How can a small helical protein grip a surface made largely of hydrocarbon side chains, with polar groups scattered around its edge? That is the problem at this site on a MIF4G domain-containing protein from Euteleostomi, approached here with a 65-residue minibinder. All structures and effects described are model predictions, untested by experiment.

Target sequence: MRARSIQEWVCYVTFICNVFDYLKVNNMPMVALVHPVYDCMMRLAQPDALKNEEEVDCLVLQLHRIGDQLEKANSQRMDELFFLLRDGFLLQEGLTSMARLLLLEILEFRAGGWMLSSTANKYYYSEISD

Starting binder: SSVREQLRIFFSLLRPHLKPIGIPGADEIVRTLKERALRELEGAEDPNEVLERVVMSIIEPVANR

Backbone model:
């Protein structure tokens, strides 16, 4: 899928994550989607994808939305994903400054329990204030 | 809530996804798939199995396009 069009690939990932986020079976995410969603996240975390800011934006956005739910569903796969992200942040050549910042932000976000501390919020997202 | 409502939600997510990727007749495709899925649900002994099967049968072909 990815090789033909990054736009179509990002649209697909967004769609499958939307289905995971909004569809509930017995008040829980659909279990059958857990591995397909992780497969998408793992593909976005590969070194070639991390060089593309559009794909990094997509990865980080989806993890903000559904990362907690995904970790509860399968913590082992979340660990595997974040191993790739840590390696990417620390070791990967060719990352843009924005991609590196986004990776650092999502690493901190997960470590804080899928939420921002007030300090992290001010650093990454707060508007300038007096 | 009900499986019927979850199917309606799924198809409401599917429709705007198909339009940006340029699939011709996307509205007709969604309407046909939704009507078929709702008919299958009417006879179902396990409504959640129908929901899962419909969702997964659509997700995989969309991924392969």
């Amino acid at each position: 899928m990815r090789a033909r069009s990054i736009q179509e690939w990002v649209c697909y990932v967004t769609f499958i994550c939307n289905v995971f986020d909004y569809l509930k079976v017995n008040n829980m995410p659909m279990v059958a989607l857990v591995h397909p969603v992780y497969d998408c996240m793992m593909r976005l975390a590969q070194p070639d994808a991390l060089k593309n800011e559009e794909e990094v934006d997509c990865l980080v956005l989806q993890l903000h939305r559904i990362g907690d739910q995904l970790e509860k569903a399968n913590s082992q796969r979340m660990d595997e994903l974040f191993f790739l992200l840590r390696d990417g942040f620390l070791l990967q050549e060719g990352l843009t400054s924005m991609a590196r910042l986004l990776l650092l932000e999502i690493l901190e976000f997960r470590a804080g329990g899928w939420m921002l501390s007030s300090t992290a919020n001010k650093y990454y997202y707060s508007e300038i204030s007096d | 809530s009900s499986v019927r409502e979850q199917l309606r939600i799924f198809f409401s997510l599917l429709r705007p996804h198909l339009k940006p990727i340029g699939i011709p007749g996307a509205d007709e495709i969604v309407r046909t798939l939704k009507e078929r899925a709702l008919r299958e649900l009417e006879g179902a002994e396990d409504p959640n199995e129908v929901l899962e099967r419909v969702v997964m049968s659509i997700i995989e072909p969309v991924a392969n396009r």

The binder meets the target with helices 1 and 3. Each step edits the parent, meaning the best design so far.

Q: What does F10I do in binder helix 1?

A: It scores far below the parent. F10 rests against target F15, V19 and L23, whereas the variant has no reliable modelled placement. Isoleucine is also hydrophobic, but its branch next to the backbone may fit poorly here.

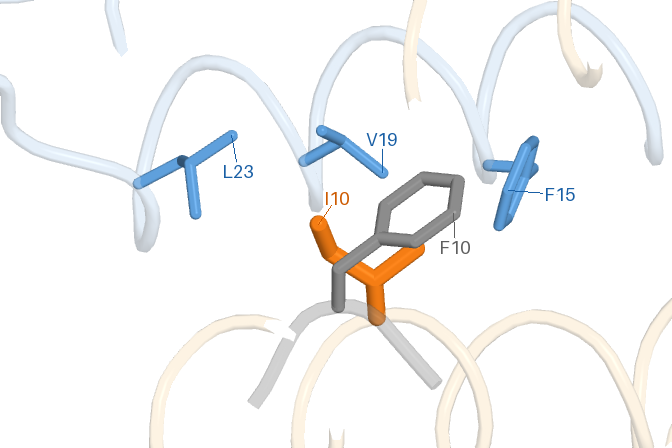
F10I beside target F15, V19 and L23, with the old side chain gray, the new one orange and target residues blue. Dashes in these pictures mark polar contacts in a single prediction; the text goes by what most predictions agree on, which may be fewer bonds.

Q: How does Q6E fare, one helical turn earlier?

A: It scores above the parent and replaces it. Both side chains hydrogen-bond to the backbone of target K24. Elsewhere, binder H17 trades contact with target C11 for a hydrogen bond to N18, while binder P20 and I21 reach target C11 and Y12, respectively. These scattered changes do not clearly explain the gain.

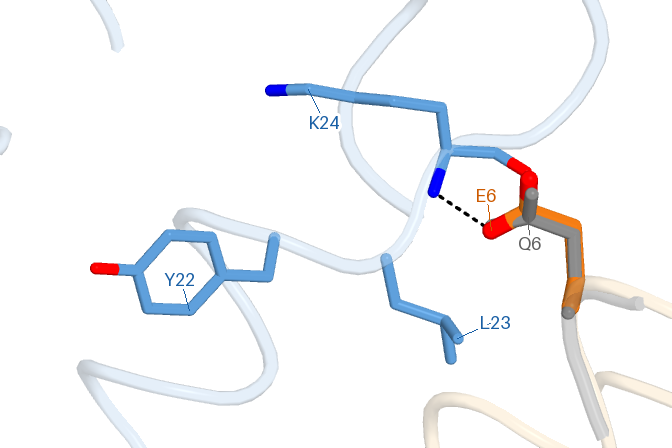
Q6E with target Y22, L23 and K24.

Q: And P20A, near the end of helix 1?

A: This edit is expected to enhance affinity and is carried forward. Proline lies against target C11, while alanine only grazes Q7 and C11. Binder L13 gains target F15, and H17 gains C11 and Y12 but loses its hydrogen bond; binder I21 loses Y12 and F15. Removing the rigid proline, which lacks a backbone NH, may let the helix settle better.

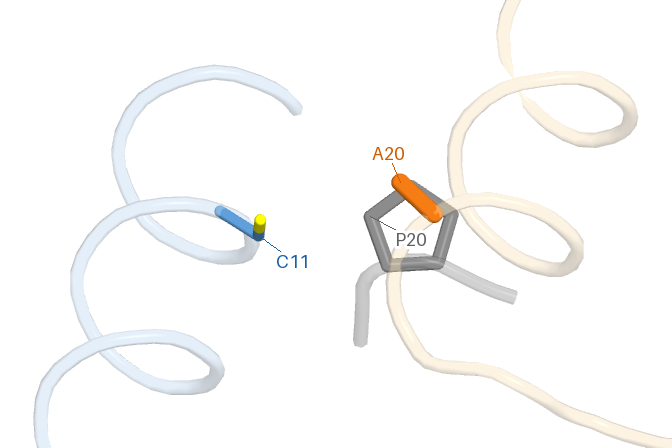
P20A next to target C11.

Q: What happens with I59V in helix 3?

A: The score is essentially unchanged, so the parent stays. Isoleucine touches target F15, I16 and V19. The shorter valine keeps F15, and its backbone hydrogen-bonds to target Y12, suggesting that the extra reach is dispensable.

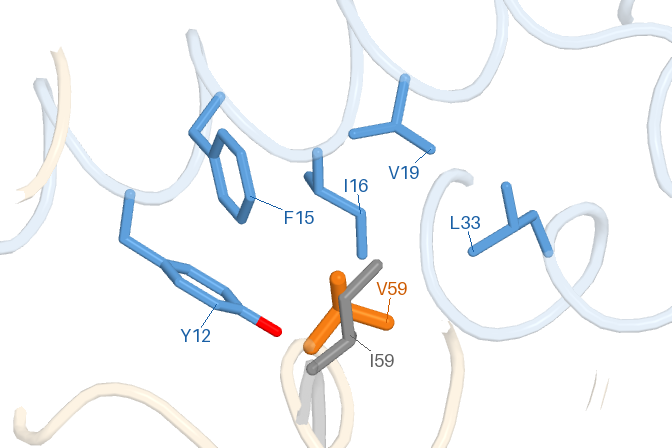
I59V among target Y12, F15, I16, V19 and L33.

Q: What about E6Q, F10Q, N48F and A63D together?

A: The variant scores far below the parent, and its position on the target is uncertain. F10Q puts a polar amide into a hydrophobic patch, and A63D brings a charge to the contact with target Y12. Either could be costly, but neither is separated from the edits facing target K24 and V25.

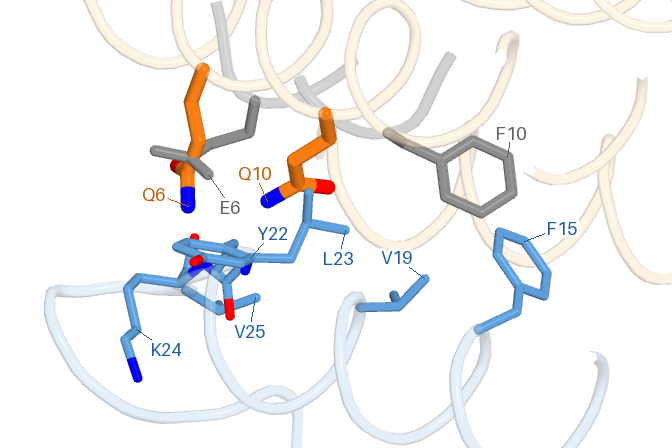
F10Q and E6Q, laid onto the parent's pose, near target F15, V19, L23 and K24.

Q: How does F10W compare?

A: It is expected to reduce affinity sharply. No dependable binding arrangement emerges to replace phenylalanine's contacts with target F15, V19 and L23. Tryptophan's double ring is probably too bulky for that space.

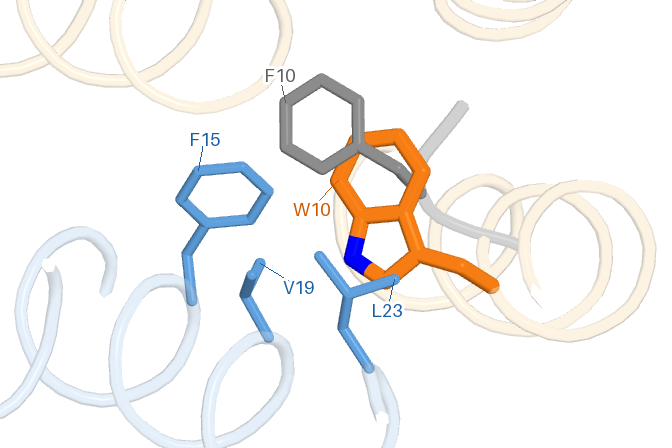
F10W with target F15, V19 and L23.

Q: And F10L?

A: It scores level with the parent, which is retained. Leucine keeps target V19 and L23 but loses F15, which binder I58 now touches; binder V55 takes over target L33 from M56. An aromatic ring thus seems optional, and the contrast with isoleucine points to shape.

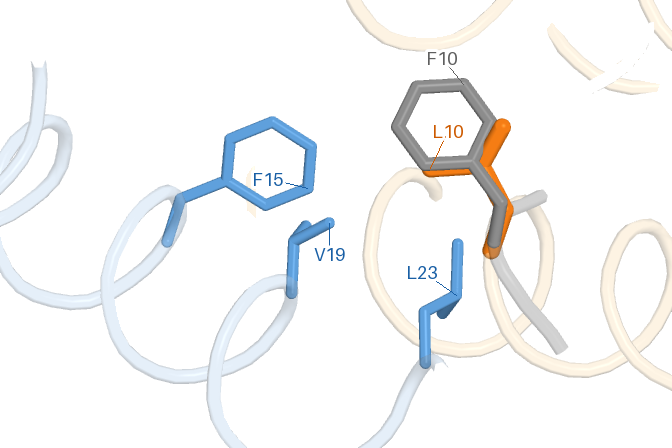
F10L with target F15, V19 and L23.

Q: What does the neighbouring edit I9M do?

A: Predicted affinity hardly moves, and the edit is not kept. The longer methionine preserves the contact with target L23 and adds Y22, without evident benefit.

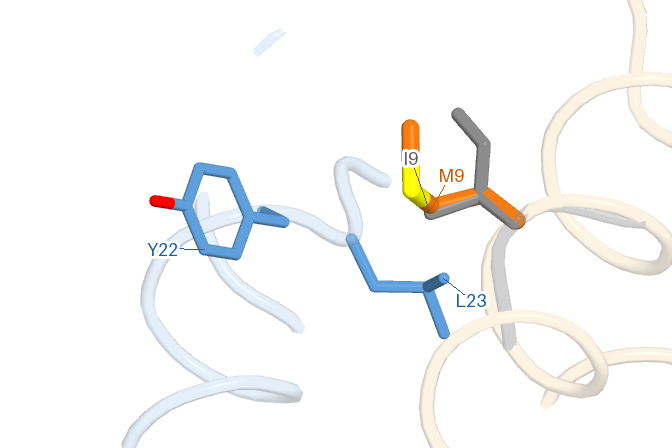
I9M beside target Y22 and L23.

Q: What about I9V?

A: This too scores about the same, leaving the parent in place. Valine still reaches target L23, so position 9 appears to accept hydrophobic side chains of several lengths.

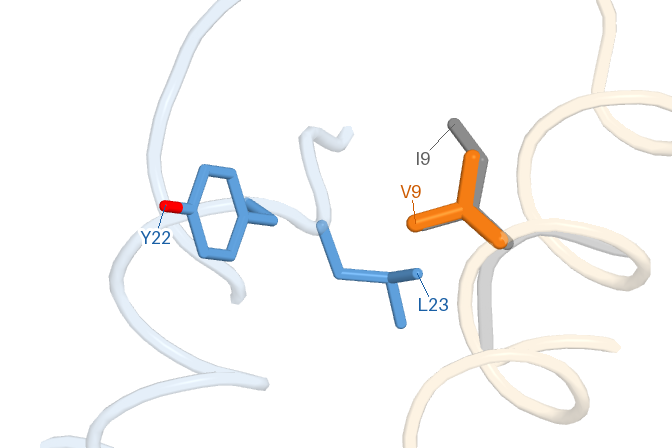
I9V beside target Y22 and L23.

Q: How do I9L, A20V, L51R and A63V fare as a set?

A: A large drop in affinity is expected, with no trustworthy model of the complex. L51R places a charge where leucine lies against target M30, a plausible culprit. The other edits reshape side chains facing target L23, C11 and Y12, and may share responsibility.

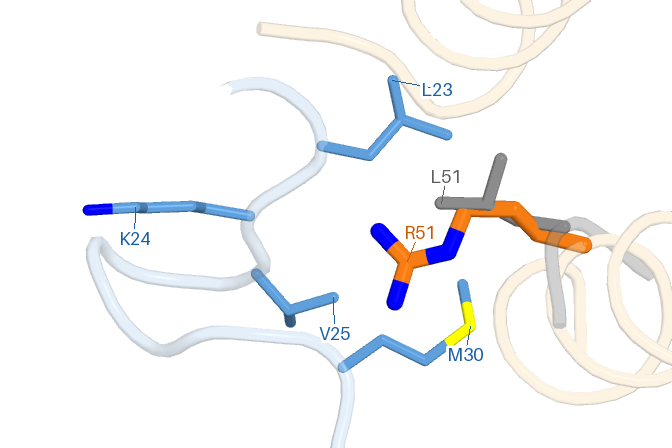
L51R near target L23, K24, V25 and M30.

Q: What does E6Q do alone?

A: It matches the parent's score, and E6 stays. The hydrogen bond to the target K24 backbone survives, and binder R65 picks up target M1. Despite the earlier gain from Q6E, negative charge seems unnecessary in this background.

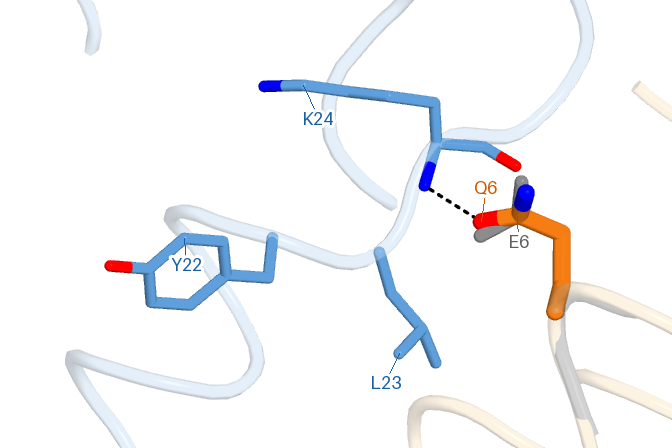
E6Q with target Y22, L23 and K24.

Q: What comes of combining E6D, F10M, L14F and I21L?

A: The design scores far below the parent. The shorter aspartate loses the hydrogen bond to target K24, and methionine holds target F15 and V19 but not L23. Binder positions 14 and 21 keep their partners, yet the binder shifts, with its N48 leaving target V25 and its M56 leaving L33. No single edit can be blamed.

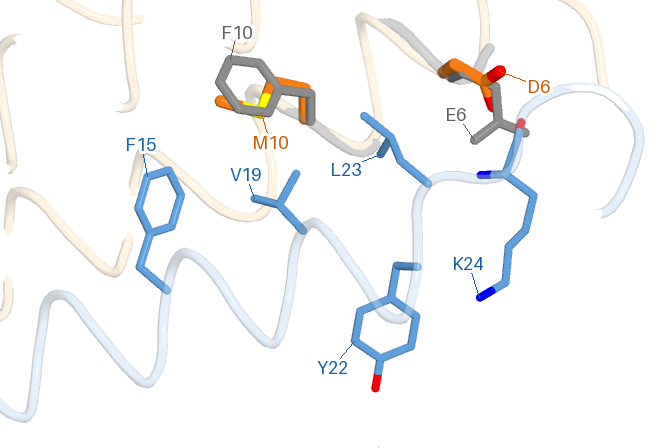
F10M and E6D with target F15, V19, Y22, L23 and K24.

Q: How about E6F?

A: It is expected to reduce affinity greatly. Phenylalanine touches target K24 but cannot hydrogen-bond to its backbone, and binder N48 loses target V25. Nonpolar contact appears a poor substitute for that bond.

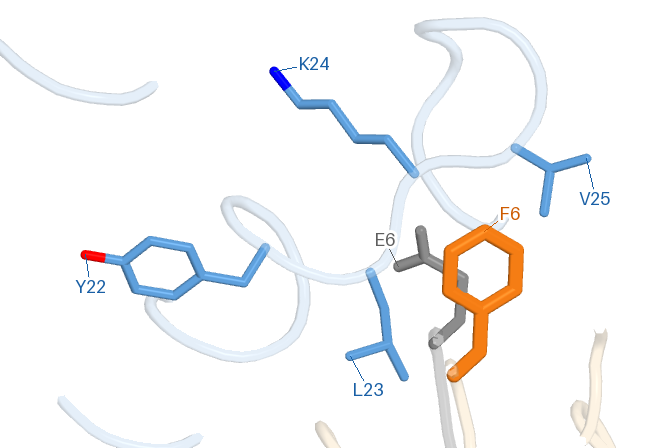
E6F near target Y22, L23, K24 and V25.

Q: What follows from E6D, A20S, V55N and I59T?

A: The score falls far below the parent's, and the binder cannot be placed with confidence. V55N and I59T bring polar groups to hydrophobic contacts with target M30 and with F15, I16 and V19. Burying such groups is usually costly, though the edits at 6 and 20 may contribute.

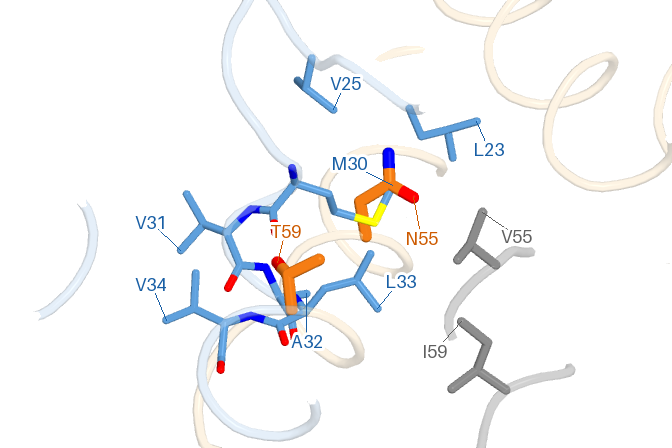
I59T and V55N, laid onto the parent's pose, near target L23, V25, M30 and L33.

Q: And E6D, F10Q, L13F and N48R?

A: Together they are expected to reduce affinity steeply. The binder moves, and its D6 has no lasting contact. Binder Q10 now bonds to the target K24 backbone, and R48 to that of target P29. However, position 10 gives up target F15 and V19, and position 13 gives up F15, N18 and V19, keeping only Y22. The new bonds apparently cannot offset the lost packing.

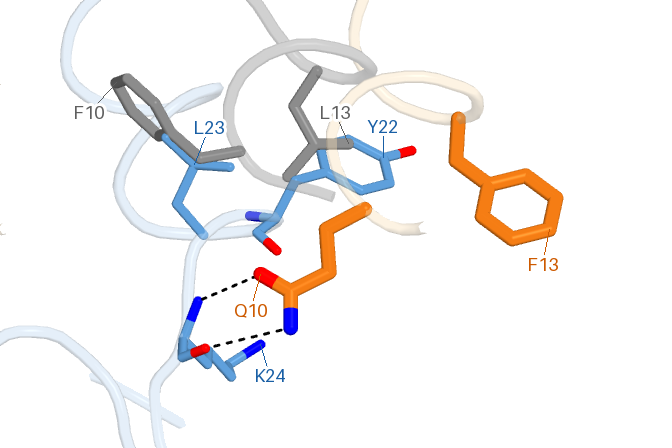
F10Q and L13F by target Y22, L23 and K24, with the old binder laid onto the new pose.

Q: What is the effect of H17Y, K34L, I59V and V62A?

A: This variant scores above the parent and succeeds it, with all four edits. Binder Y17 covers target C11, Y12 and F15, as histidine does, perhaps more fully with its larger ring. Binder A62 still touches target Y12, and V59 bonds to it through the backbone while releasing V19. Position 34, in helix 2, stays off the interface. I59V alone makes no difference, but credit cannot be divided further.

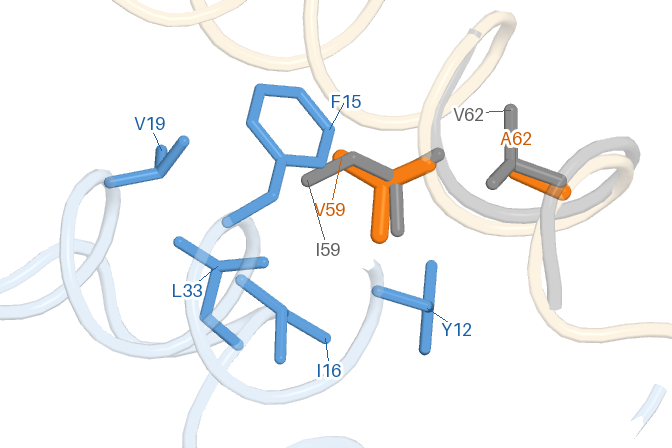
I59V and V62A with target Y12, F15, I16, V19 and L33.

Q: What does A63R do at the end of helix 3?

A: Little change in affinity is expected, so alanine remains. Arginine keeps target Y12 and forms a salt bridge with D39. Such a pair may gain little because both charges are already well solvated by water.

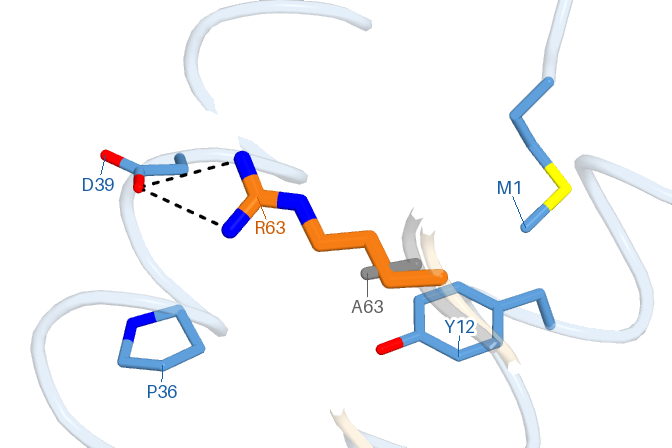
A63R with target M1, Y12, P36 and D39.

Q: How does the reversal V59I fare?

A: It scores on a par with the parent and is not adopted. Isoleucine keeps the backbone bond to target Y12 and the contacts with F15 and I16, adding L33. Either side chain seems to serve.

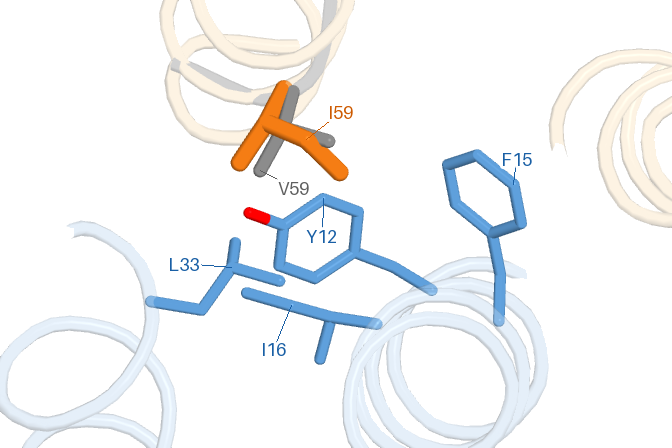
V59I among target Y12, F15, I16 and L33.

The best design carries Q6E, H17Y, P20A, K34L, I59V and V62A. It scores far above the start, and its interface is predicted with confidence.

Final binder: SSVREELRIFFSLLRPYLKAIGIPGADEIVRTLLERALRELEGAEDPNEVLERVVMSIVEPAANR

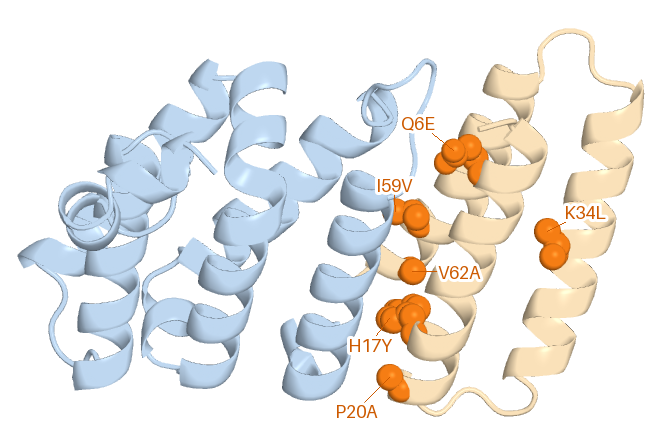
The final complex, with the target pale blue, the binder pale orange and side chains that differ from the start as orange spheres.

What, then, does this target want? The predictions favor hydrophobic coverage of target F15, V19 and L23, centred on binder positions 10 and 13. Position 10 suits phenylalanine or leucine, and 13 is leucine in the best design. Position 6 prefers glutamate or glutamine, able to bond to the target K24 backbone. Alanine is favored over proline at 20, and tyrosine at 17 is accommodated against target C11, Y12 and F15. In helix 3, nonpolar residues at 51, 55 and 59 cover target M30, F15 and I16, while positions 9, 59 and 63 allow some latitude.

The predictions argue against isoleucine or tryptophan at 10 and phenylalanine at 6. Aspartate at 6 and polar groups at 10, 51, 55 or 59 also look risky, though they appear only in combined edits. An added contact or salt bridge alone is no assurance of better predicted affinity.